# Mutations in a minibinder against a DUF5069 domain-containing protein

Target, a DUF5069 domain-containing protein from Nitrospiraceae: MKEDLDKVKQQARDLRDDKEAPRRPREKLAGYALAARALDKCRATLVGWQGEYLSNCPLDQRWLKFAEIDYQEFRAFVATGATDDEVANWIGQHARKRPQSEIDAWNKKEGAVQLS

Starting minibinder, 93 residues: SASGRSREEREERARRLYRAFKKMLRAYRAGASREELRRELAKIVEIEPAFEFLARILLELKSPKEQEDLFDDWIELYFGLSEEDVKRLKEEV

Modelled complex:
């Protein structure tokens, strides 16, 4: 798998010095809360823009463990410069297959989305 | 849920939560023990029991930035407050 850090940089958020923030925990990617945020932190980390944020932190691990995705495999794919759509496709192919109702329940409980 | 509260009640509750959260963050930055942090987080749950799950996650996080982002997201969603509302409330406390 060939890395393309220039393409990663083009899509990364600069998380240094409060310039930008990763997407919110509630924002979905491939149907999973936390995943868009994990992607932003992963891209930023790959290009040295992570600031005070930590890729593969316990919050990222909550999503990765639910999806049964290995962080290093995820990071390797992101390092190719994949777009959001390409990453979402990759997640859909590599995540444990689950009924949508189970994913919805997880998003509500674990994905930092608590609606009254 | 927050749906049974007036806007004023939701904002006042959010202010109380942010005051408690700021104390937790100060303790965290000062190198407080896990037990000290647990006690600070318990004050958040006392104010709003629905935040128990969040408090457990906050204890596991290793970054004040992650803790702040998660807390803000939870406050916005739980109380139906905008990003601008939360910024204002945080400045007030």
């Amino acid at each position: 798998m060939k890395e393309d850090l220039d393409k990663v940089k083009q899509q990364a958020r600069d998380l240094r010095d409060d310039k930008e923030a990763p997407r919110r925990p509630r924002e979905k990617l491939a149907g999973y809360a936390l995943a868009a945020r994990a992607l932003d932190k992963c891209r930023a980390t790959l290009v040295g823009w992570q600031g005070e944020y930590l890729s593969n932190c316990p919050l990222d691990q909550r999503w990765l463990k639910f999806a049964e995705i290995d962080y290093q495999e995820f990071r390797a794919f992101v390092a190719t410069g994949a777009t959001d759509d390409e990453v979402a496709n990759w997640i859909g192919q590599h995540a444990r297959k689950r009924p949508q109702s189970e994913i919805d329940a997880w998003n509500k409980k674990e994905g930092a989305v608590q609606l009254s | 849920s927050a749906s049974g509260r007036s806007r004023e009640e939701r904002e006042e509750r959010a202010r109380r939560l942010y005051r408690a959260f700021k104390k937790m963050l100060r303790a965290y930055r000062a190198g407080a023990s896990r037990e000290e942090l647990r006690r600070e987080l318990a004050k958040i749950v006392e104010i709003e029991p629905a935040f128990e799950f969040l408090a457990r996650i906050l204890l596991e996080l290793k970054s004040p930035k992650e803790q702040e982002d998660l807390f803000d997201d939870w406050i916005e969603l739980y109380f139906g407050l905008s990003e601008e509302d939360v910024k204002r409330l945080k400045e007030e406390v």

The site on the target includes a basic patch (Arg24, Arg26, Arg37, Lys41), a stretch from Glu52 to Arg62, and the C-terminal tail ending at Ser116. The binder meets it mainly through helices 3 and 4 and the loop between them. All structures and outcomes here are computed predictions, and none has been measured.

Mutations always refer to the binder. Each candidate is built from and compared with the template, the best design up to that point.

## Helix 4 and the preceding loop

The candidate p.Leu61Ile + p.Glu66Gln + p.Trp74Tyr scores far below the starting template. No reliable pose emerges. In the template, Glu66 forms salt bridges with target Arg37 and Lys41, Trp74 rests on target Ala112, and Leu61 only grazes the surface. Neutral glutamine cannot form those bridges, a plausible cause, although the mutations are not tested separately.

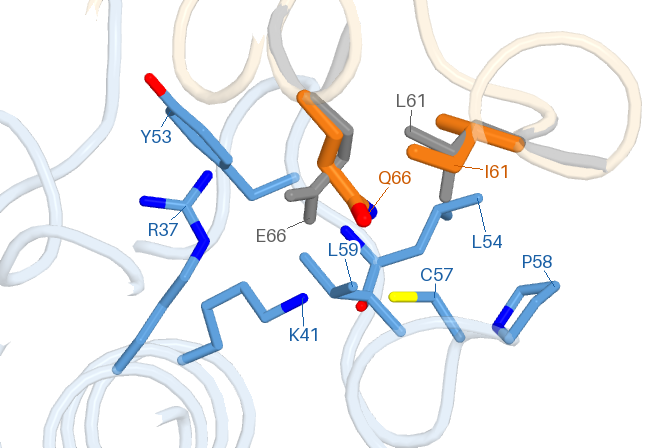
p.Glu66Gln and p.Leu61Ile overlaid on the template pose near target Arg37, Lys41 and Pro58, with old side chains gray, new ones orange and target residues blue. Throughout, dashed lines are the polar contacts of just the one model drawn; a bond that most other predictions lack is treated as absent in the text.

For p.Ser3Glu + p.Ser63Lys + p.Glu66Phe, the predicted effect is strongly negative, and the binder's placement is uncertain. Ser3 has little contact to lose, but Ser63 hydrogen-bonds to the backbone of target Glu52. Replacing that small hydroxyl and putting an uncharged ring beside target Arg37 and Lys41 could both contribute.

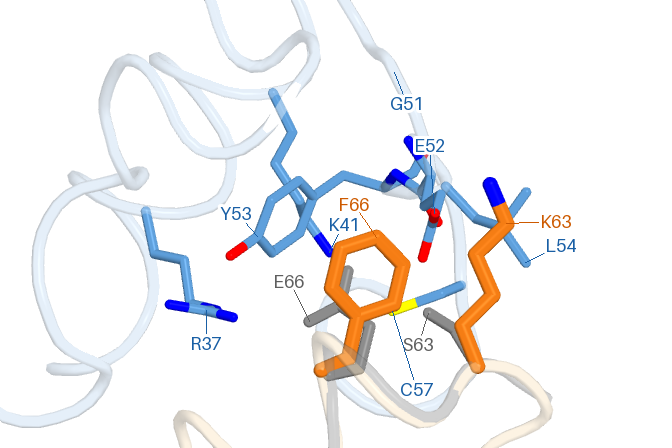
p.Glu66Phe and p.Ser63Lys overlaid on the template pose near target Arg37, Lys41 and Glu52.

With p.Asp73Glu, the candidate scores above the template and replaces it. Glutamate keeps aspartate's salt bridge and backbone hydrogen bond with target Arg26 and adds a bridge to target Arg24. The extra methylene probably lets the carboxylate reach both arginines. Binder Leu70 loses its contact with target Pro25.

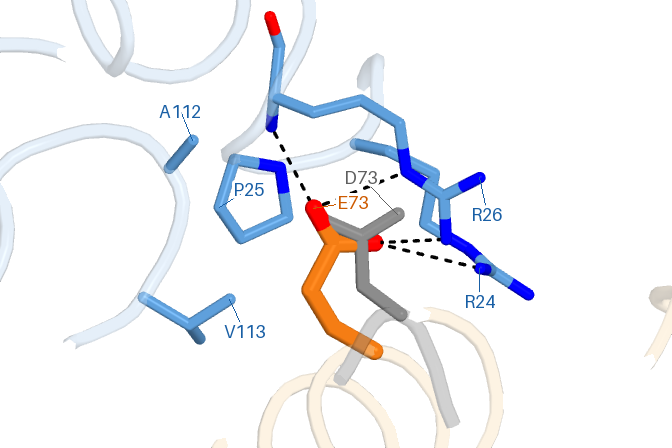
p.Asp73Glu beside target Arg24, Pro25 and Arg26.

## Helix 3 and the central interface

The combination p.Glu8Arg + p.Phe53Lys + p.Leu54Ser has a positive predicted effect and is carried forward. Leu54 has no stable target contact, whereas serine hydrogen-bonds to the backbone of target Gln114, and binder Phe51 now settles against target Leu115. Lys53 gives up phenylalanine's packing on target Arg62 and only brushes target Gln114, while position 8 stays off the interface. A better grip on the tail may explain the gain, but no mutation is isolated.

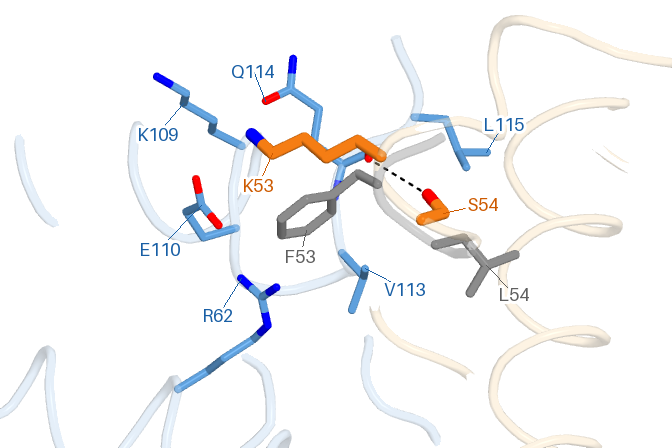
p.Phe53Lys and p.Leu54Ser near target Arg62, Glu110 and Gln114.

The p.Leu70Met candidate scores below the template. Methionine retains leucine's packing on target Leu59 and also reaches target Pro25, so the contacts do not explain the decline.

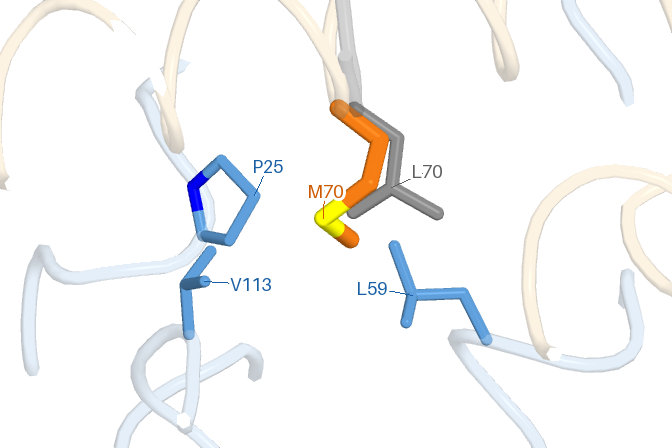
p.Leu70Met with target Pro25, Leu59 and Val113.

For p.Lys62Phe, the predicted effect is negative. Both side chains merely skim target Leu54, so the ring finds no real hydrophobic seat. Elsewhere, binder Glu73 loses its bridge to target Arg24 while binder Glu83 gains one to target Arg26, suggesting an indirect effect.

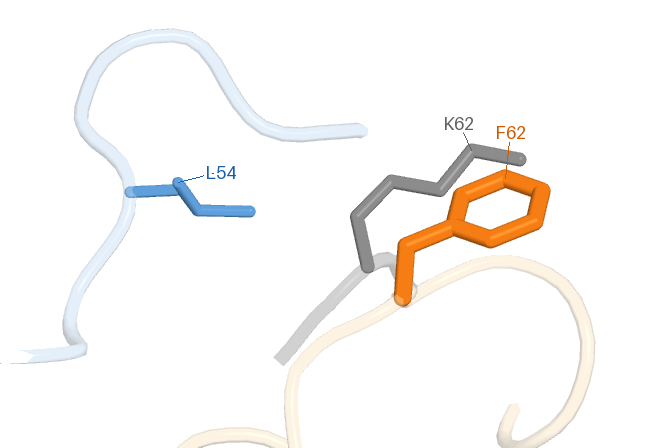
p.Lys62Phe next to target Leu54.

Together, p.Pro49Gly + p.Glu66Asp + p.Asp72Glu score far below the template. Asp66 still bridges target Arg37 and Lys41 and now touches target Leu59, but it loses glutamate's packing on target Lys41 and Tyr53 and a hydrogen bond to the target Leu54 backbone. Binder Ser63 also lets go of target Glu52. Charge alone may therefore be insufficient at position 66. Positions 49 and 72 hardly touch the target, though glycine could loosen helix 3.

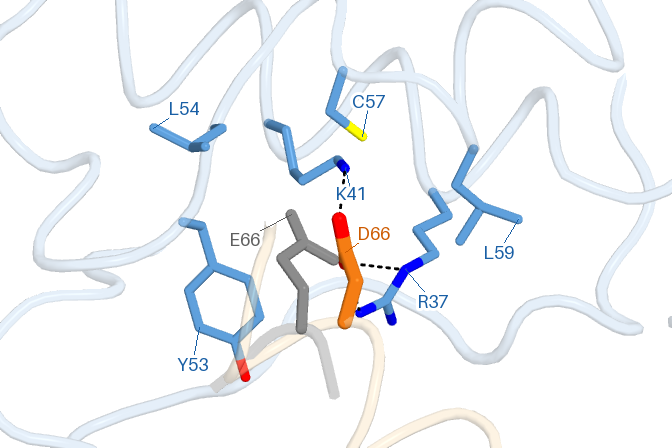
p.Glu66Asp among target Arg37, Lys41, Tyr53 and Leu59.

The predicted effect of p.Phe51Ser + p.Ser63Asn + p.Glu66Tyr is strongly negative, with no dependable pose. The candidate removes the ring that packs on target Leu115, the serine bonded to target Glu52, and the acid paired with target Arg37 and Lys41. Any of these losses could matter.

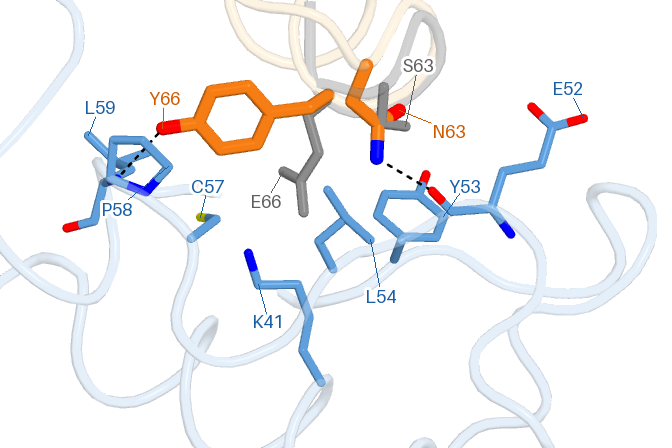
p.Glu66Tyr and p.Ser63Asn near target Lys41, Glu52 and Tyr53.

## The edges of the interface and helix 1

With p.Glu73Tyr, the candidate scores level with the template and is not adopted. Tyrosine trades the salt bridges for packing along target Arg24, Pro25 and Arg26, keeps the backbone bond to Arg26, and adds one to target Ala112. Binder Asp69 picks up target Arg24 but loses its hydrogen bond to target Tyr53. Since glutamate outperforms aspartate and tyrosine matches it, reach may matter more than charge here.

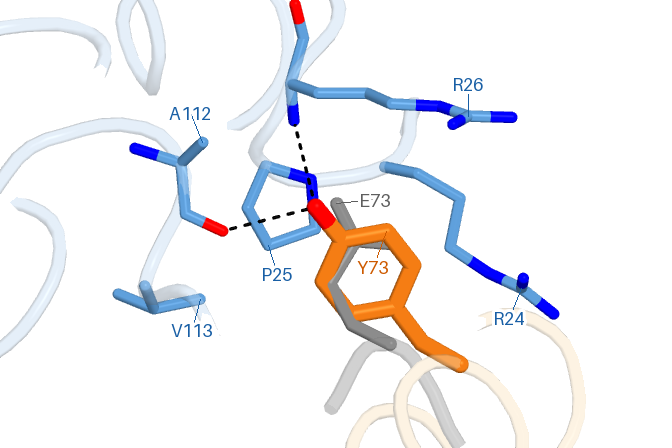
p.Glu73Tyr with target Arg24, Pro25, Arg26 and Ala112.

On its own, p.Glu60Arg scores far below the template. The complex is no longer modelled with confidence. Glu60 packs on target Pro58, near target Arg62, so a long, positive replacement may introduce repulsion or crowding.

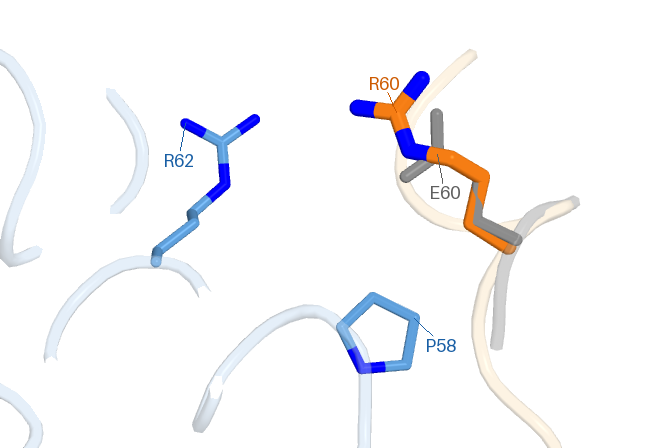
p.Glu60Arg overlaid on the template pose near target Pro58 and Arg62.

For p.Arg16Glu + p.Pro64Ser + p.Trp74Phe, the predicted effect is neutral, and the template stays. Phenylalanine keeps tryptophan's contact with target Val113 but not with target Leu115. Ser64 grazes target Glu52, position 16 remains off the interface, and binder Lys53 comes near the like charge of target Arg62. A smaller aromatic ring appears tolerable at position 74 in this combination.

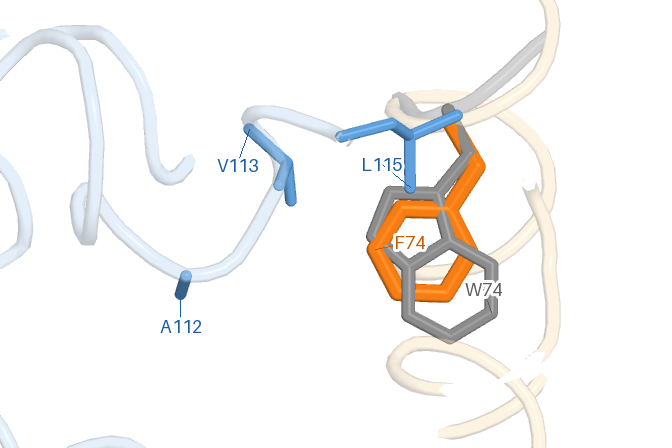
p.Trp74Phe beside target Ala112, Val113 and Leu115.

The p.Leu77Gln candidate scores about the same as the template and is set aside. Leucine lies against target Arg26, whereas glutamine lies against target Val113, and binder Glu83 gains a bridge to target Arg26. This position seems to accept a polar side chain of similar size.

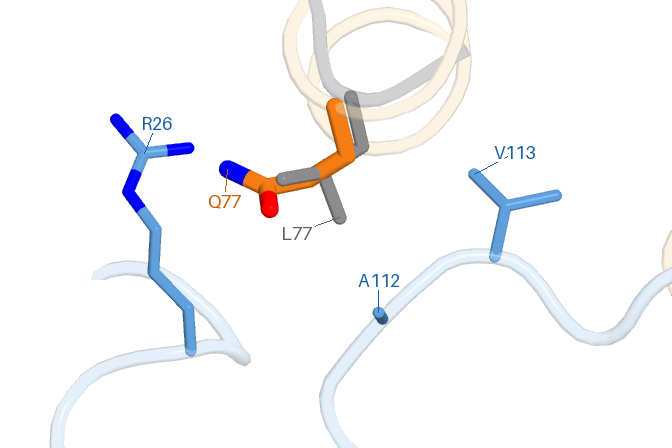
p.Leu77Gln with target Arg26, Ala112 and Val113.

Next, p.Arg16Glu + p.Met24Phe + p.Pro64Lys scores above the template and takes its place. None of these positions contacts the target steadily, before or after. However, binder Ile57 gains packing on target Pro58 and Leu59, and binder Leu77 on target Val113. The mutations may adjust the binder's own fold and thus its seating, but their separate contributions are unknown.

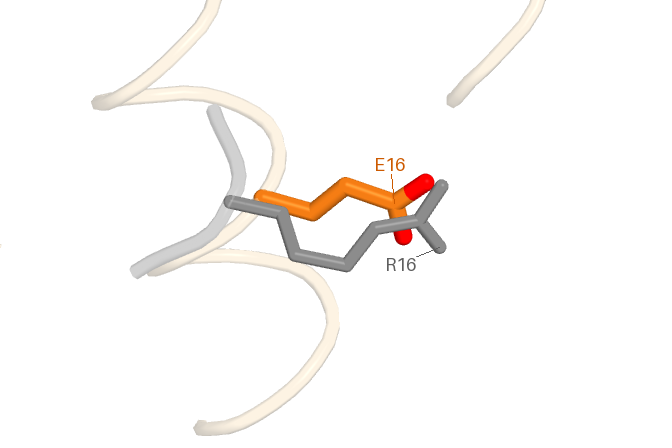
p.Arg16Glu, with no target residue close enough to be drawn.

## Helices 3 and 4 along the target's loops and tail

The predicted effect of p.Lys53Gly + p.Ile57Trp + p.Leu61Tyr is strongly negative. In this template Lys53 bridges to target Glu110, which glycine cannot do. Trp57 leaves isoleucine's seat on target Pro58 and Leu59 for target Arg62, and Tyr61 shifts from target Pro58 to Leu59. Binder Glu60, Lys62 and Leu70 also lose their packing, suggesting that the bulky rings disturb a close fit.

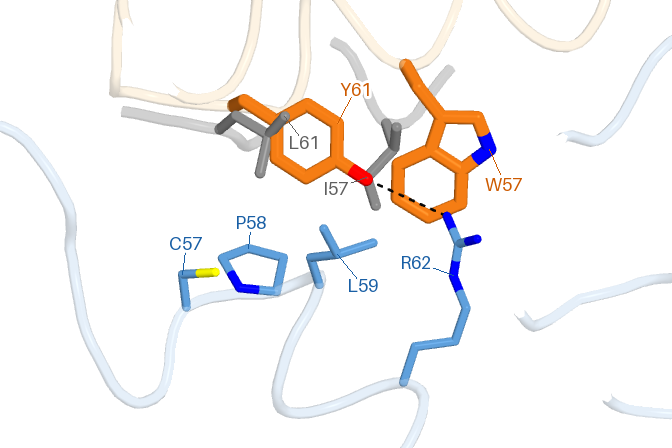
p.Ile57Trp and p.Leu61Tyr near target Pro58, Leu59 and Arg62.

Far below the template is the score for p.Ser54Gly + p.Asp69Asn + p.Leu77Tyr. The pose is unresolved. Glycine lacks the hydroxyl that bonds to target Gln114, asparagine lacks the charge Asp69 offers target Arg37, and tyrosine adds bulk beside target Arg26 and Val113. Their effects cannot be separated.

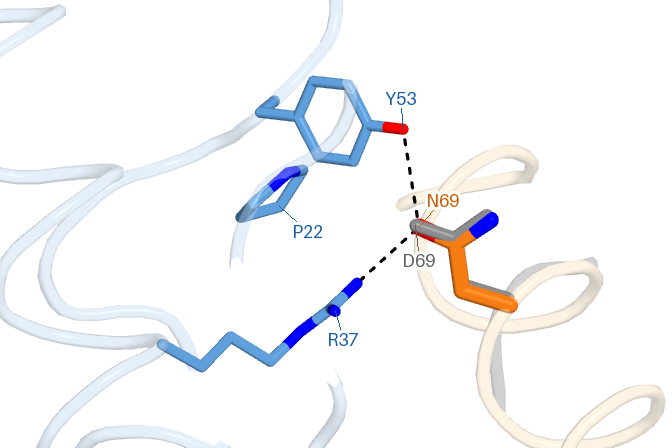
p.Asp69Asn near target Pro22, Arg37 and Tyr53.

For p.Lys65Gln + p.Glu66Gln + p.Leu70Ala, the predicted effect is again strongly negative, and no trustworthy pose results. The glutamines remove the charges that pair Lys65 with target Asp18 and Glu66 with target Arg37 and Lys41. Alanine also shortens the side chain covering target Leu59, so both electrostatics and packing probably suffer.

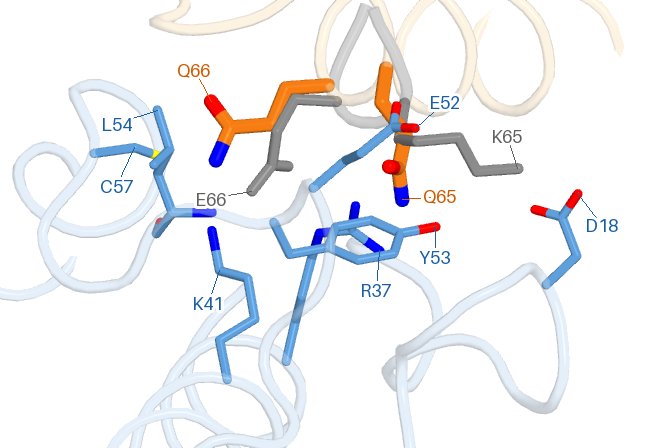
p.Glu66Gln and p.Lys65Gln overlaid on the template pose near target Asp18, Arg37 and Lys41.

The candidate p.Ser54Leu + p.Leu70Lys + p.Glu76Arg scores far below the template. Its docking is uncertain. Leu54 restores a residue unable to make serine's side-chain bond to target Gln114, and Lys70 brings charge to hydrophobic target Leu59. Arg76 reverses an acid paired with target Arg24 and Arg26, probably replacing attraction with repulsion.

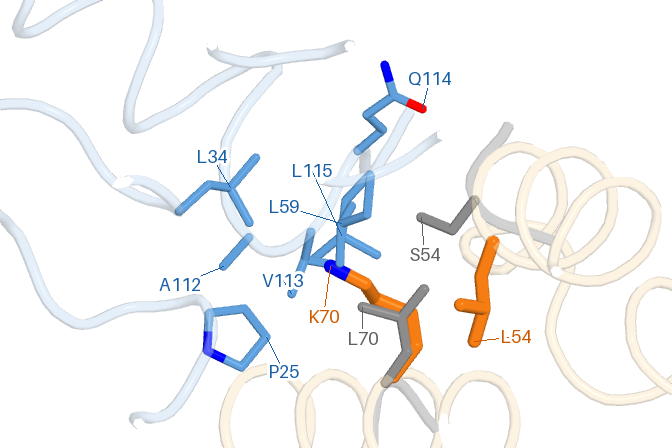
p.Ser54Leu and p.Leu70Lys overlaid on the template pose near target Leu59, Val113 and Gln114.

With p.Glu60Asp + p.Leu61Ser + p.Lys65His, the predicted effect is large and negative. The shorter residues at 60 and 61 largely withdraw from target Pro58. His65 hydrogen-bonds to target Asp18 and Glu52 but loses lysine's salt bridge, and binder Lys53 and Ser54 release target Gln114. The new hydrogen bonds apparently do not offset these losses.

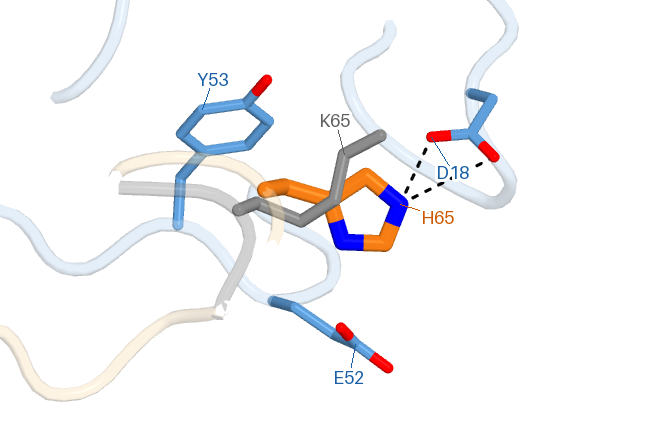
p.Lys65His with target Asp18, Glu52 and Tyr53.

The p.Lys53Asp candidate scores below the template. The salt bridge switches from target Glu110 to target Arg62, while binder Ser54 loses its bonds to target Gln114 and binder Ile57 its contact with target Pro58. The new pairing seems to come at the cost of holding the tail.

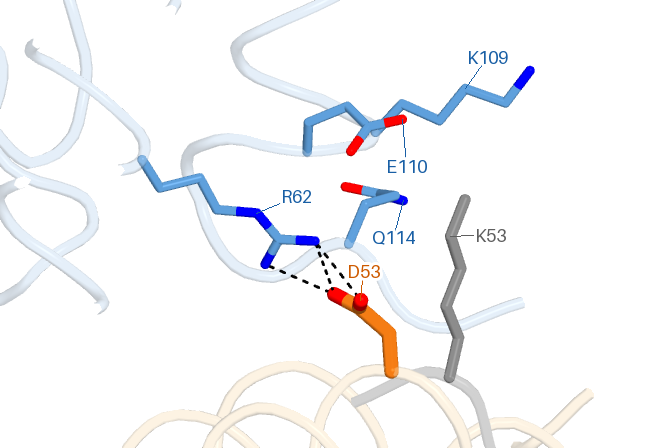
p.Lys53Asp near target Arg62, Glu110 and Gln114.

## The whole interface

The best design carries p.Glu8Arg + p.Arg16Glu + p.Met24Phe + p.Phe53Lys + p.Leu54Ser + p.Pro64Lys + p.Asp73Glu. It scores far above the starting design, with a confidently predicted interface.

Final sequence: SASGRSRREREERARELYRAFKKFLRAYRAGASREELRRELAKIVEIEPAFEKSARILLELKSKKEQEDLFDEWIELYFGLSEEDVKRLKEEV

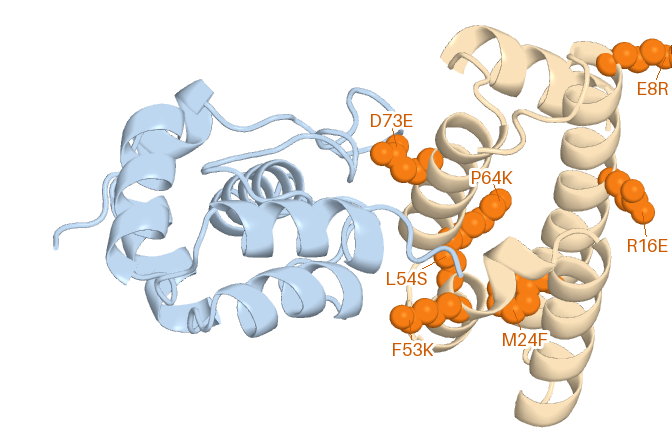
The final complex, with the target pale blue, the binder pale orange and side chains that differ from the start shown as orange spheres.

The predictions favor an acidic face on helix 4: Glu66 against target Arg37 and Lys41, Asp69 against target Arg37, and Glu73 and Glu76 against target Arg24 and Arg26. Beside them, Lys65 pairs with target Asp18 and Ser63 bonds to target Glu52. Every candidate altering Glu66 fares far worse, although each carries other mutations too. Position 73 seems to need reach and also accepts tyrosine.

Around target Pro58 and Leu59, the models favor medium-sized aliphatic residues at 57, 61 and 70, with Glu60 alongside. The target's tail is best met by Lys53 at its Glu110, Ser54 at its Gln114 backbone, and aromatic residues at 51, 74 and 78 against its Val113 and Leu115. Position 77 tolerates glutamine.

The clearest changes to avoid are arginine at 60 and, less severely, aspartate at 53, phenylalanine at 62 and methionine at 70. Combined mutations also argue against neutralizing or reversing the charges on helix 4, and against crowding or shrinking the side chains around target Pro58.